Biochemist: The site has a tryptophan on a strand, in the middle of a run of serine, lysine, phenylalanine and aspartate. It belongs to a DUF551 domain-containing protein from Morganellaceae, and our binder is a nanobody.

The target, possibly one domain of the protein: MQGANWVKCSEKNPERVKFILFYAGGETHAGWMLEEGCGFYSIKISKWFDYSDVTYWCDLPLPPTPEGE

The starting nanobody: DVQLVESGGGLVQAGGSLGLSCAASGTISNILAVGWYRQAPGKQREMVATSLVGDSDKYADSAKGRFTISRDNAKNTVYLQMNSLKPEDTAVYYCNYVRLVSPSGAEDYWGQGTQVTVSS

Predicted starting complex, target first:
Amino acid sequence: MQGANWVKCSEKNPERVKFILFYAGGETHAGWMLEEGCGFYSIKISKWFDYSDVTYWCDLPLPPTPEGE
Amino acid sequence: DVQLVESGGGLVQAGGSLGLSCAASGTISNILAVGWYRQAPGKQREMVATSLVGDSDKYADSAKGRFTISRDNAKNTVYLQMNSLKPEDTAVYYCNYVRLVSPSGAEDYWGQGTQVTVSS
């Protein structure tokens, strides 16, 4: 996975229901955000984080291109 | 194929109450969230109430204490009880389902909307 430009939630929110990475609880999670009043869903733990508990997010990198094509 | 049908909208006097319902026709599985949104003329659509699977219900500040979301999962139906209505609550109300469609994908489903008009 290539490095990503992490974005502070205070500066910009991710697009609604877009698959992203986010940082919460000292760990990186993958999932989605709804509205600020709802928060972020983590696939890893099958739980929601309140919006205020998430500090950074980033887009996922593009899928790798198969070698030899 | 899933279709969402809202009902219960109409004209009500300020201070009155309305109950909205949203029935899903078809199969909905792997639900992550179910909610109610509204859009008034000239404004952006806003969240009113959302039932998060595995968490507490969430409400917009404008709805807290007056509106209550509830679900009947056996009927694939979500409800919004609206009390103490104000003219500012006038809007088209939409229901929304968010579900997991793959290990890394989720999808939104939206109803066609039901008009709520609160007269002073």

Structural biologist: None of these nanobodies has been made or assayed, so every structure and binding effect is a prediction. Numbering runs sequentially along each chain, with no antibody scheme. That tryptophan is target Trp48, and it faces the nanobody's CDR2 loop. CDR3 reaches the target's Trp32, Phe19 and Arg16, while framework residues meet its Glu35. Each mutant is built on the best design so far, the baseline, and compared with it.

Biochemist: What happens with arginine in place of Leu52 and asparagine in place of Gly54, both in CDR2?

Structural biologist: The pair is predicted to strengthen binding and becomes the baseline. Leucine packs against target Cys38 and Trp48. Arginine's long chain does too, while its charged tip adds a salt bridge to target Asp50 and a hydrogen bond to the Cys38 backbone. Position 54 has no stable contact either way. Arginine looks the likelier contributor, but the two are not separated.

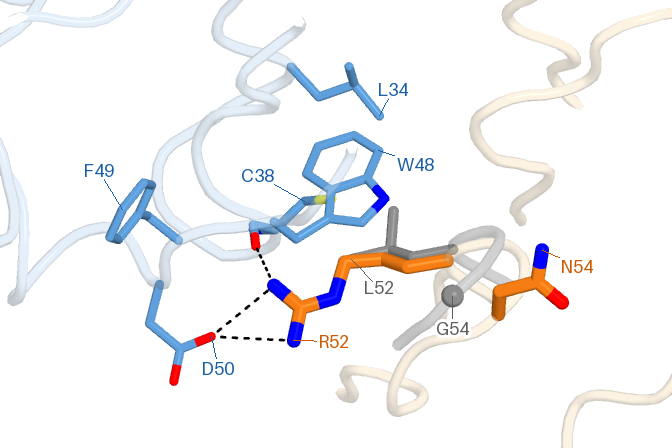
Arginine in place of Leu52 and asparagine in place of Gly54, near target Cys38, Trp48 and Asp50, with old side chains gray, new ones orange and target residues blue. The close-ups each come from a single predicted structure, whose polar contacts are dashed; only those that persist from model to model count as bonds in the text.

Biochemist: And phenylalanine in place of Ala33 in CDR1, with arginine for Thr50, methionine for Arg52 and histidine for Lys58 in CDR2?

Structural biologist: That mutant scores far below the baseline. Phe33 trades alanine's contact with target Trp48 for Leu34, and Arg50 leaves target Cys38 for Leu34 and a salt bridge with Glu35. Met52 holds only Trp48, and His58 has no steady partner. Target Asp50 thus loses its salt bridges, though no single substitution can be blamed.

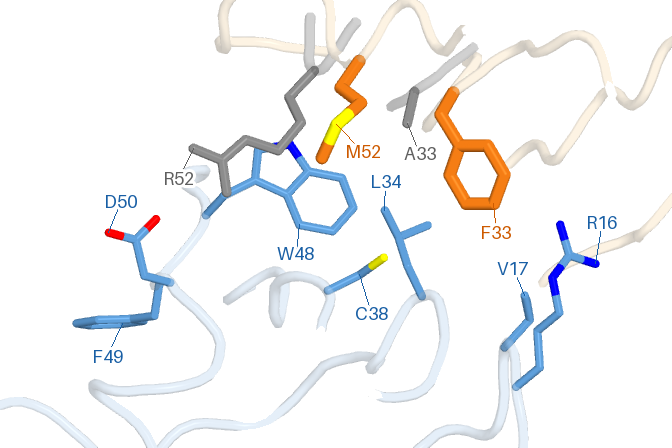
Methionine in place of Arg52 and phenylalanine in place of Ala33, with target Leu34, Cys38, Trp48 and Asp50.

Biochemist: What about leucine in place of Arg52, with glutamate in place of Asp55?

Structural biologist: Computed binding is about the same, so the baseline stays. Leucine keeps the packing on target Cys38 and Trp48 without arginine's polar bonds, and glutamate lies against Trp48 as aspartate does. Arg52's salt bridge therefore seems dispensable, at least alongside Glu55.

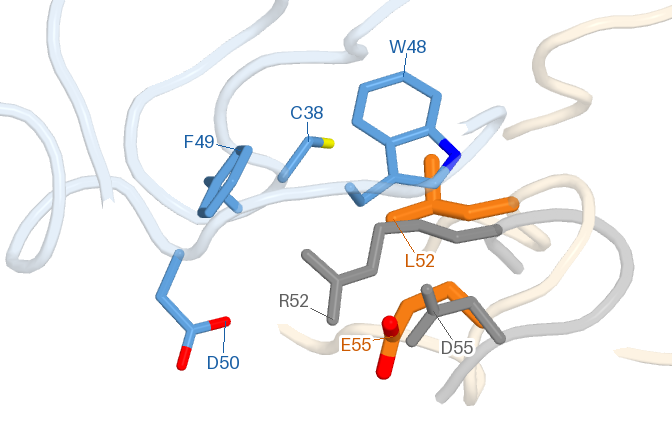
Leucine in place of Arg52 and glutamate in place of Asp55, near target Cys38, Trp48 and Asp50.

Biochemist: In CDR3, what does arginine in place of Leu100 do?

Structural biologist: It ranks higher and is carried forward. Leucine rests on target Trp32, whereas arginine touches both Trp32 and Ile43. Arginine can lie along an aromatic ring with its charge still exposed to water, which may suit this spot.

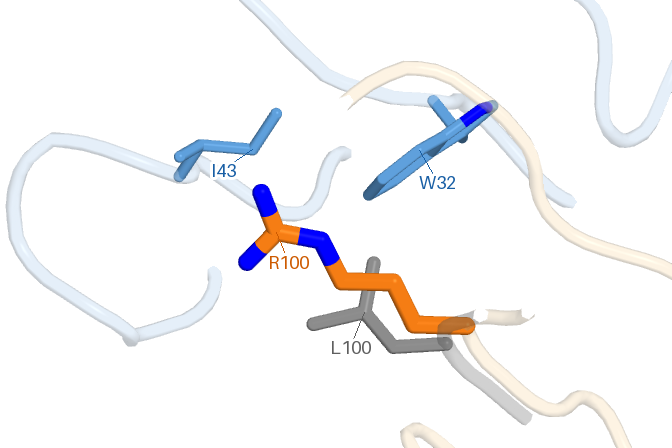
Arginine in place of Leu100, beside target Trp32 and Ile43.

Biochemist: And arginine in place of Leu32 in CDR1, with isoleucine in place of Ser104 in CDR3?

Structural biologist: Computed binding goes down sharply. Arg32 retains leucine's contacts with target Trp32, Tyr41 and the Trp48 backbone, adding a hydrogen bond to Tyr41. Ile104 sits on target Phe19, as serine does. The losses are in the framework: binder Tyr37 gives up its hydrogen bond to target Glu35, and binder Met47 slides from target Glu35 and Gly37 to Cys38. That suggests the whole nanobody shifts.

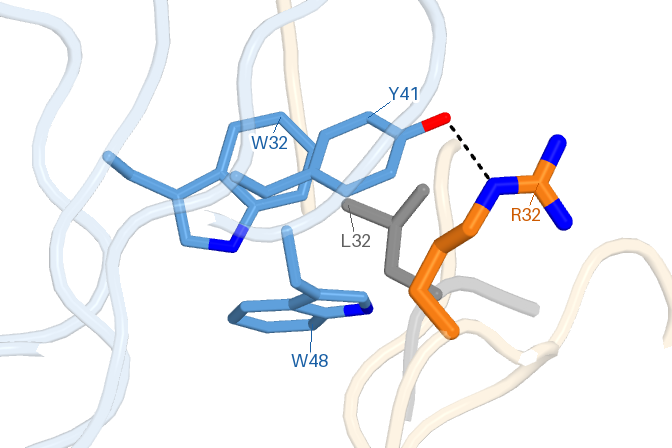
Arginine in place of Leu32, with target Trp32, Tyr41 and Trp48.

Biochemist: Take methionine in place of Ala33, plus aspartate for Asn96, histidine for Ser104 and tryptophan for Ala106 in CDR3.

Structural biologist: It is predicted to bind much worse, and no reliable complex emerges. In the baseline, these positions meet target Trp48, Arg16, Phe19 and Trp32, respectively. Enlarging the alanines and serine could crowd the aromatic rings, but that is a guess.

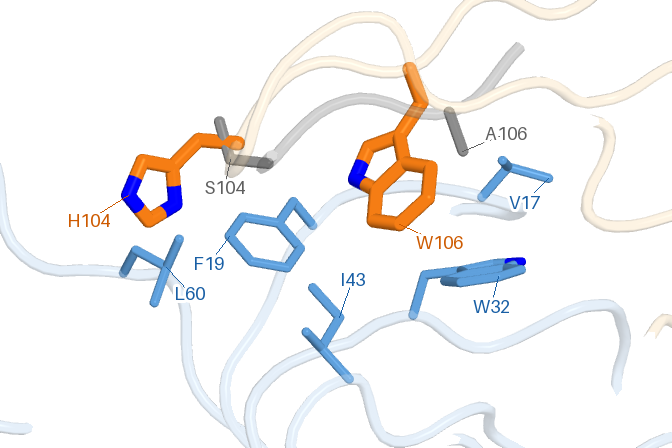
Tryptophan in place of Ala106 and histidine in place of Ser104, with target Val17, Phe19, Trp32 and Ile43.

Biochemist: How about threonine in place of Gly105 in CDR3?

Structural biologist: It scores level with the baseline and is not kept. Both residues only graze target Trp32, so the added side chain seems to have little to engage.

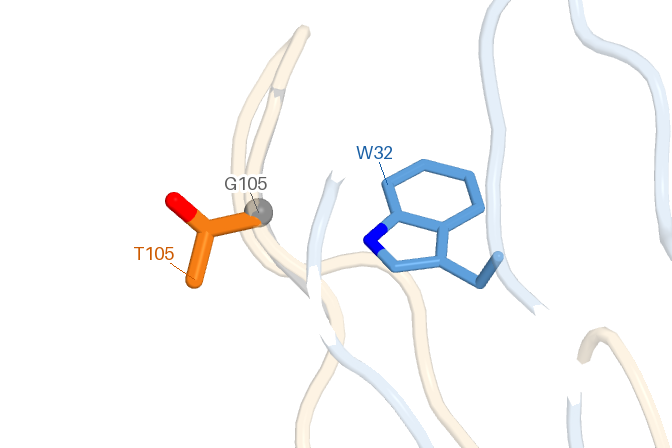
Threonine in place of Gly105, near target Trp32.

Biochemist: And tyrosine in place of Asp55, with alanine for Pro103, valine for Ser104 and leucine for Ala106?

Structural biologist: Together they are predicted to weaken binding. Tyr55 stays on target Trp48 and hydrogen-bonds to Asp50, but lacks aspartate's contact with Lys47 and its bond to the Trp48 backbone. Position 103 remains peripheral, Val104 keeps target Phe19, and Leu106 adds target Val17 to Trp32. The framework again lets go of target Glu35, which may outweigh the gains.

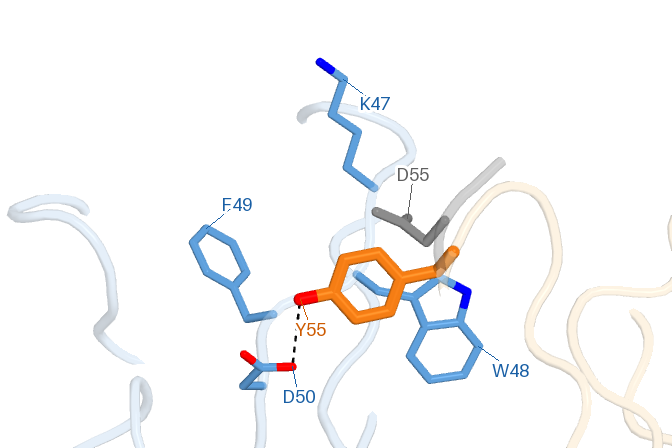
Tyrosine in place of Asp55, beside target Lys47, Trp48 and Asp50.

Biochemist: What does tyrosine in place of Ala33 do alone?

Structural biologist: It ranks far lower. Alanine touches only target Trp48, while tyrosine also reaches Leu34 and Cys38. Meanwhile, binder Thr50 and Lys58 both come off Cys38. I infer that the ring is too large for the space and displaces its neighbours.

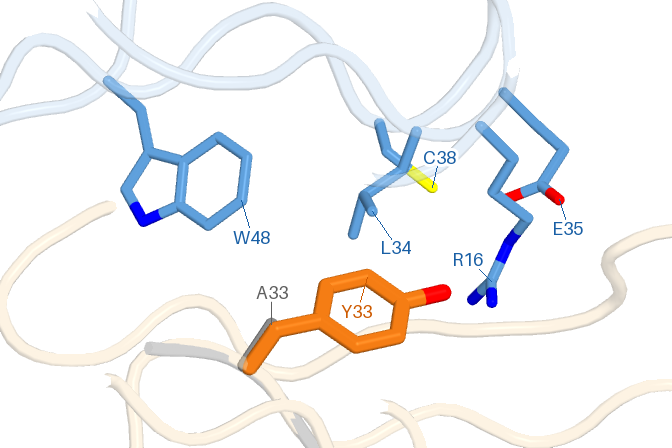
Tyrosine in place of Ala33, among target Leu34, Cys38 and Trp48.

Biochemist: And valine in place of Arg100?

Structural biologist: Computed binding is essentially unchanged, and arginine stays. Valine keeps target Trp32 but does not reach Ile43, much like leucine. So neither the charge nor the Ile43 contact appears necessary, and the contacts leave arginine's advantage over leucine unexplained.

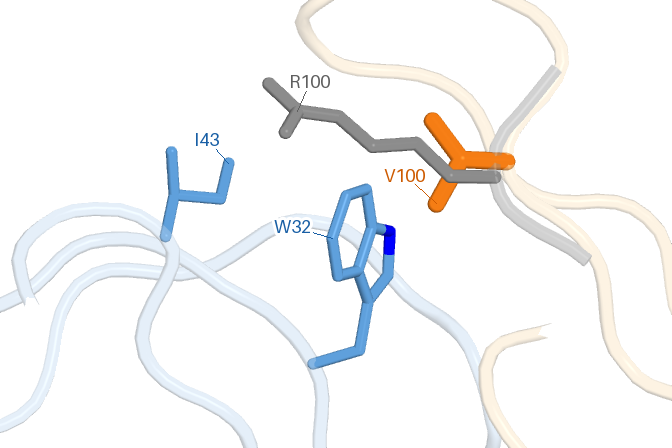
Valine in place of Arg100, near target Trp32 and Ile43.

Biochemist: Back in CDR2, what about tyrosine in place of Lys58?

Structural biologist: This mutant scores below the baseline. Tyrosine preserves the packing on target Gly37 and Cys38, but cannot form lysine's salt bridge to Asp50. A positive charge may be the better match near that acidic residue.

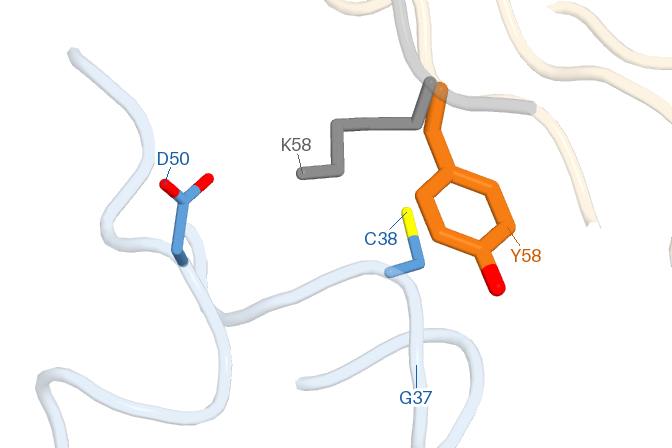
Tyrosine in place of Lys58, with target Gly37, Cys38 and Asp50.

Biochemist: In CDR3, take serine in place of Asn96, leucine for Arg100, proline for Ser104 and glycine for Asp108.

Structural biologist: The set is predicted to weaken binding greatly. Target Arg16 loses its salt bridge with binder Asp108 and its hydrogen bonds with binder Asn96 and Tyr37. Leu100 keeps only target Trp32, and Pro104 remains on Phe19. Stripping Arg16 of polar partners is a plausible cause, though it is not isolated.

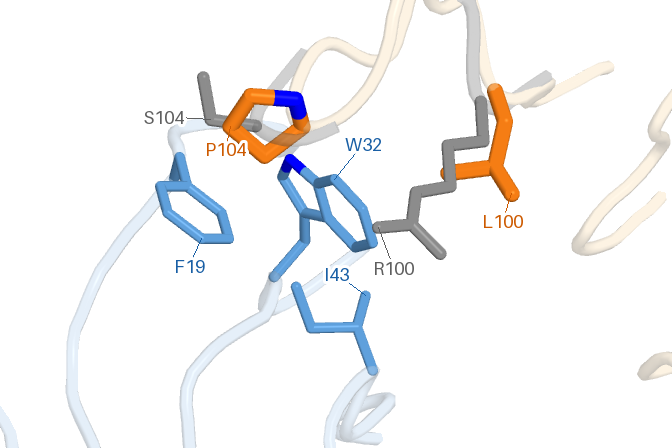
Leucine in place of Arg100 and proline in place of Ser104, with target Phe19, Trp32 and Ile43.

Biochemist: And tyrosine in place of Ala33, tryptophan for Arg52, serine for Gly105 and tryptophan for Ala106?

Structural biologist: It ranks far lower, with a placement too uncertain to read contacts from. Tyr33 is costly even alone. The tryptophans might add crowding where Arg52 meets target Cys38 and Trp48, and where Ala106 meets Trp32.

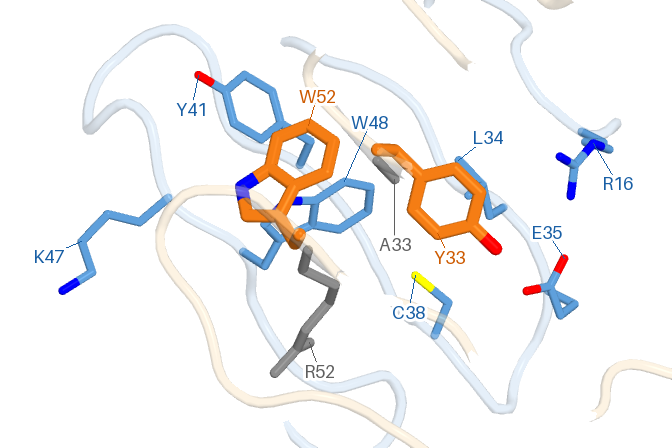
Tryptophan in place of Arg52 and tyrosine in place of Ala33, laid onto the baseline's pose near target Leu34, Cys38 and Trp48.

Biochemist: What about tyrosine in place of Asp55, with lysine for Arg100, valine for Pro103 and arginine for Ser104?

Structural biologist: Computed binding goes down a long way. Tyr55 again exchanges its bond to the target's Trp48 backbone for one to Asp50, and Lys100 keeps target Trp32 but not Ile43. Contacts at 103 and 104 are unchanged. The framework also slips off target Glu35, and I cannot assign the loss to one substitution.

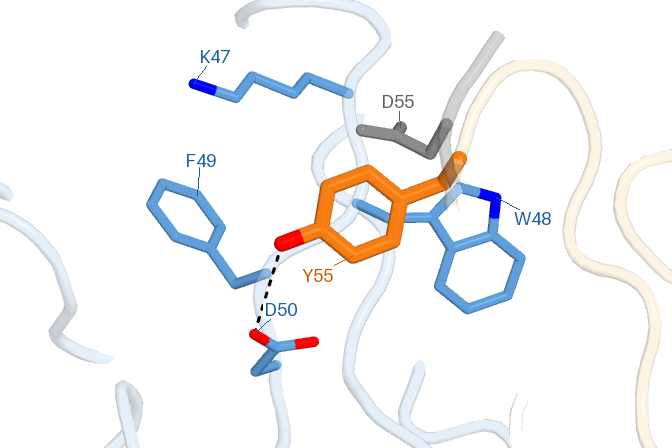
Tyrosine in place of Asp55, with target Lys47, Trp48 and Asp50.

Biochemist: And glycine in place of Arg52, valine for Asp55, lysine for Arg100 and phenylalanine for Ala106?

Structural biologist: That is predicted to bind far worse. Gly52 merely brushes target Trp48, Val55 cannot offer aspartate's side-chain hydrogen bond, and Lys100 has no lasting contact. Phe106 spreads from target Trp32 to Phe19 and Ile43, but this apparently cannot offset a weaker CDR2 grip and the same framework slip.

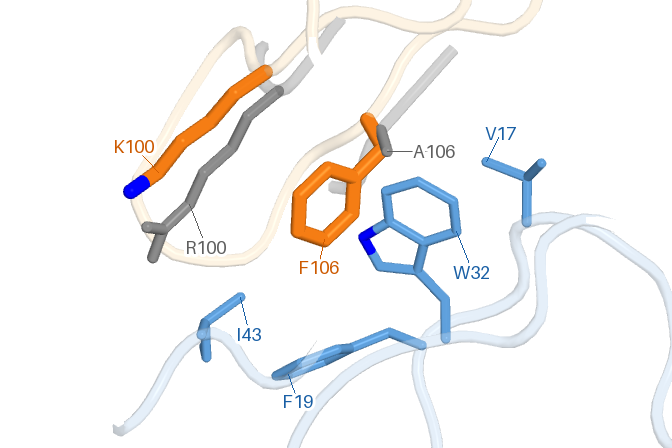
Phenylalanine in place of Ala106 and lysine in place of Arg100, near target Phe19, Trp32 and Ile43.

Biochemist: What of serine in place of Asp55, proline for Ser56, arginine for Lys58 and valine for Gly105?

Structural biologist: It scores above the baseline and replaces it. Ser55 keeps the packing and backbone hydrogen bond at target Trp48 while removing a negative charge near Asp50. Arg58 hydrogen-bonds to the target's Gly37 backbone instead of pairing with Asp50, so that salt bridge is not required here. Pro56 has no steady contact but may stiffen CDR2, and Val105 only skims target Trp32. Binder Asn54 now engages target Ser46 and Lys47. The credit belongs to the group.

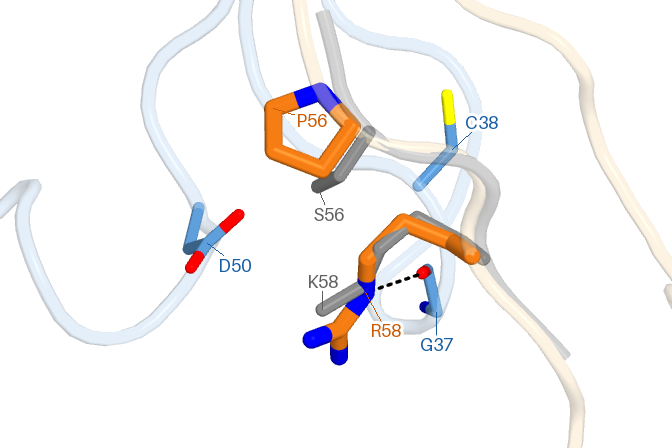
Arginine in place of Lys58 and proline in place of Ser56, with target Gly37, Cys38 and Asp50.

Biochemist: And aspartate in place of Val98 in CDR3?

Structural biologist: It is predicted to weaken binding severely, leaving no trustworthy pose. Valine nestles against target Val17 and Leu34, and burying a carboxylate between those hydrophobic side chains is probably costly.

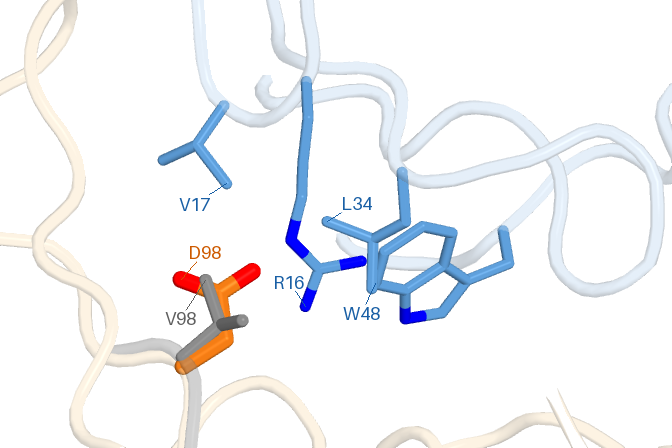
Aspartate in place of Val98, laid onto the baseline's pose beside target Val17 and Leu34.

Biochemist: What about isoleucine in place of Ala33, phenylalanine for Val98, alanine for Ser104 and tyrosine for Val105?

Structural biologist: The mutant ranks much lower. Ile33 extends to target Leu34 and Cys38, and Phe98 adds target Trp32, while contacts at 104 and 105 hold. Binder Thr50 and Arg52 lose their packing on Cys38. As with Tyr33, overfilling seems likely, though either enlargement at 33 or 98 could contribute.

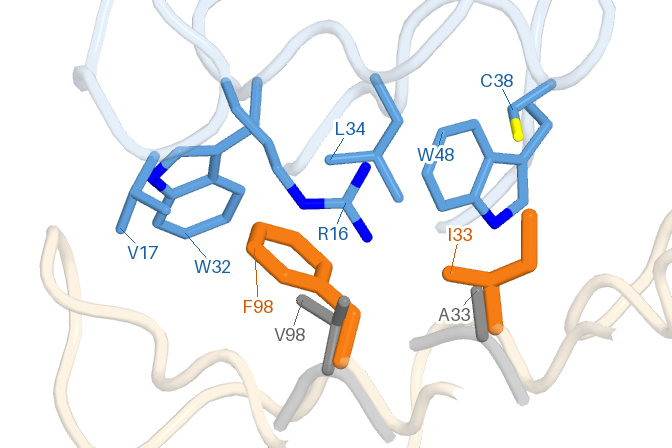
Phenylalanine in place of Val98 and isoleucine in place of Ala33, among target Val17, Trp32, Leu34, Cys38 and Trp48.

Biochemist: Which design comes out best overall?

Structural biologist: The one carrying Arg52, Asn54, Ser55, Pro56, Arg58, Arg100 and Val105. It is predicted to bind far better than the start, with a confidently modelled interface.

Its sequence: DVQLVESGGGLVQAGGSLGLSCAASGTISNILAVGWYRQAPGKQREMVATSRVNSPDRYADSAKGRFTISRDNAKNTVYLQMNSLKPEDTAVYYCNYVRRVSPSVAEDYWGQGTQVTVSS

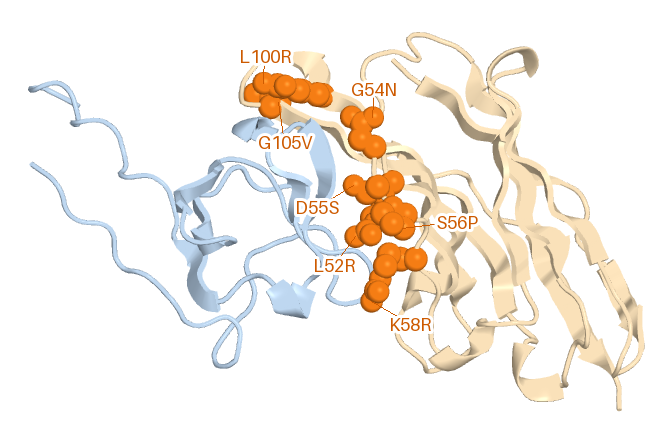
The final complex, with the target pale blue, the binder pale orange and side chains that differ from the start as orange spheres.

Biochemist: So what does this target want from a binder?

Structural biologist: The predictions favor a close fit around target Trp48: a small alanine at binder position 33, a side chain at 52 that also covers target Cys38, such as arginine or leucine, and a small hydrogen-bonding residue at 55. Lysine or arginine suits 58. They favor keeping the compact, hydrophobic Val98 against target Val17 and Leu34, with Leu32, Ala106 and arginine or valine at 100 on target Trp32. Binder Tyr37, Asn96 and Asp108 supply polar partners for target Arg16, while Tyr37 and Met47 hold target Glu35.

They disfavor bulk at 33, a negative charge at 98, and combinations that strip Arg16 of partners or pull the framework off Glu35. Extra contacts from a larger side chain often come at the expense of those already in place.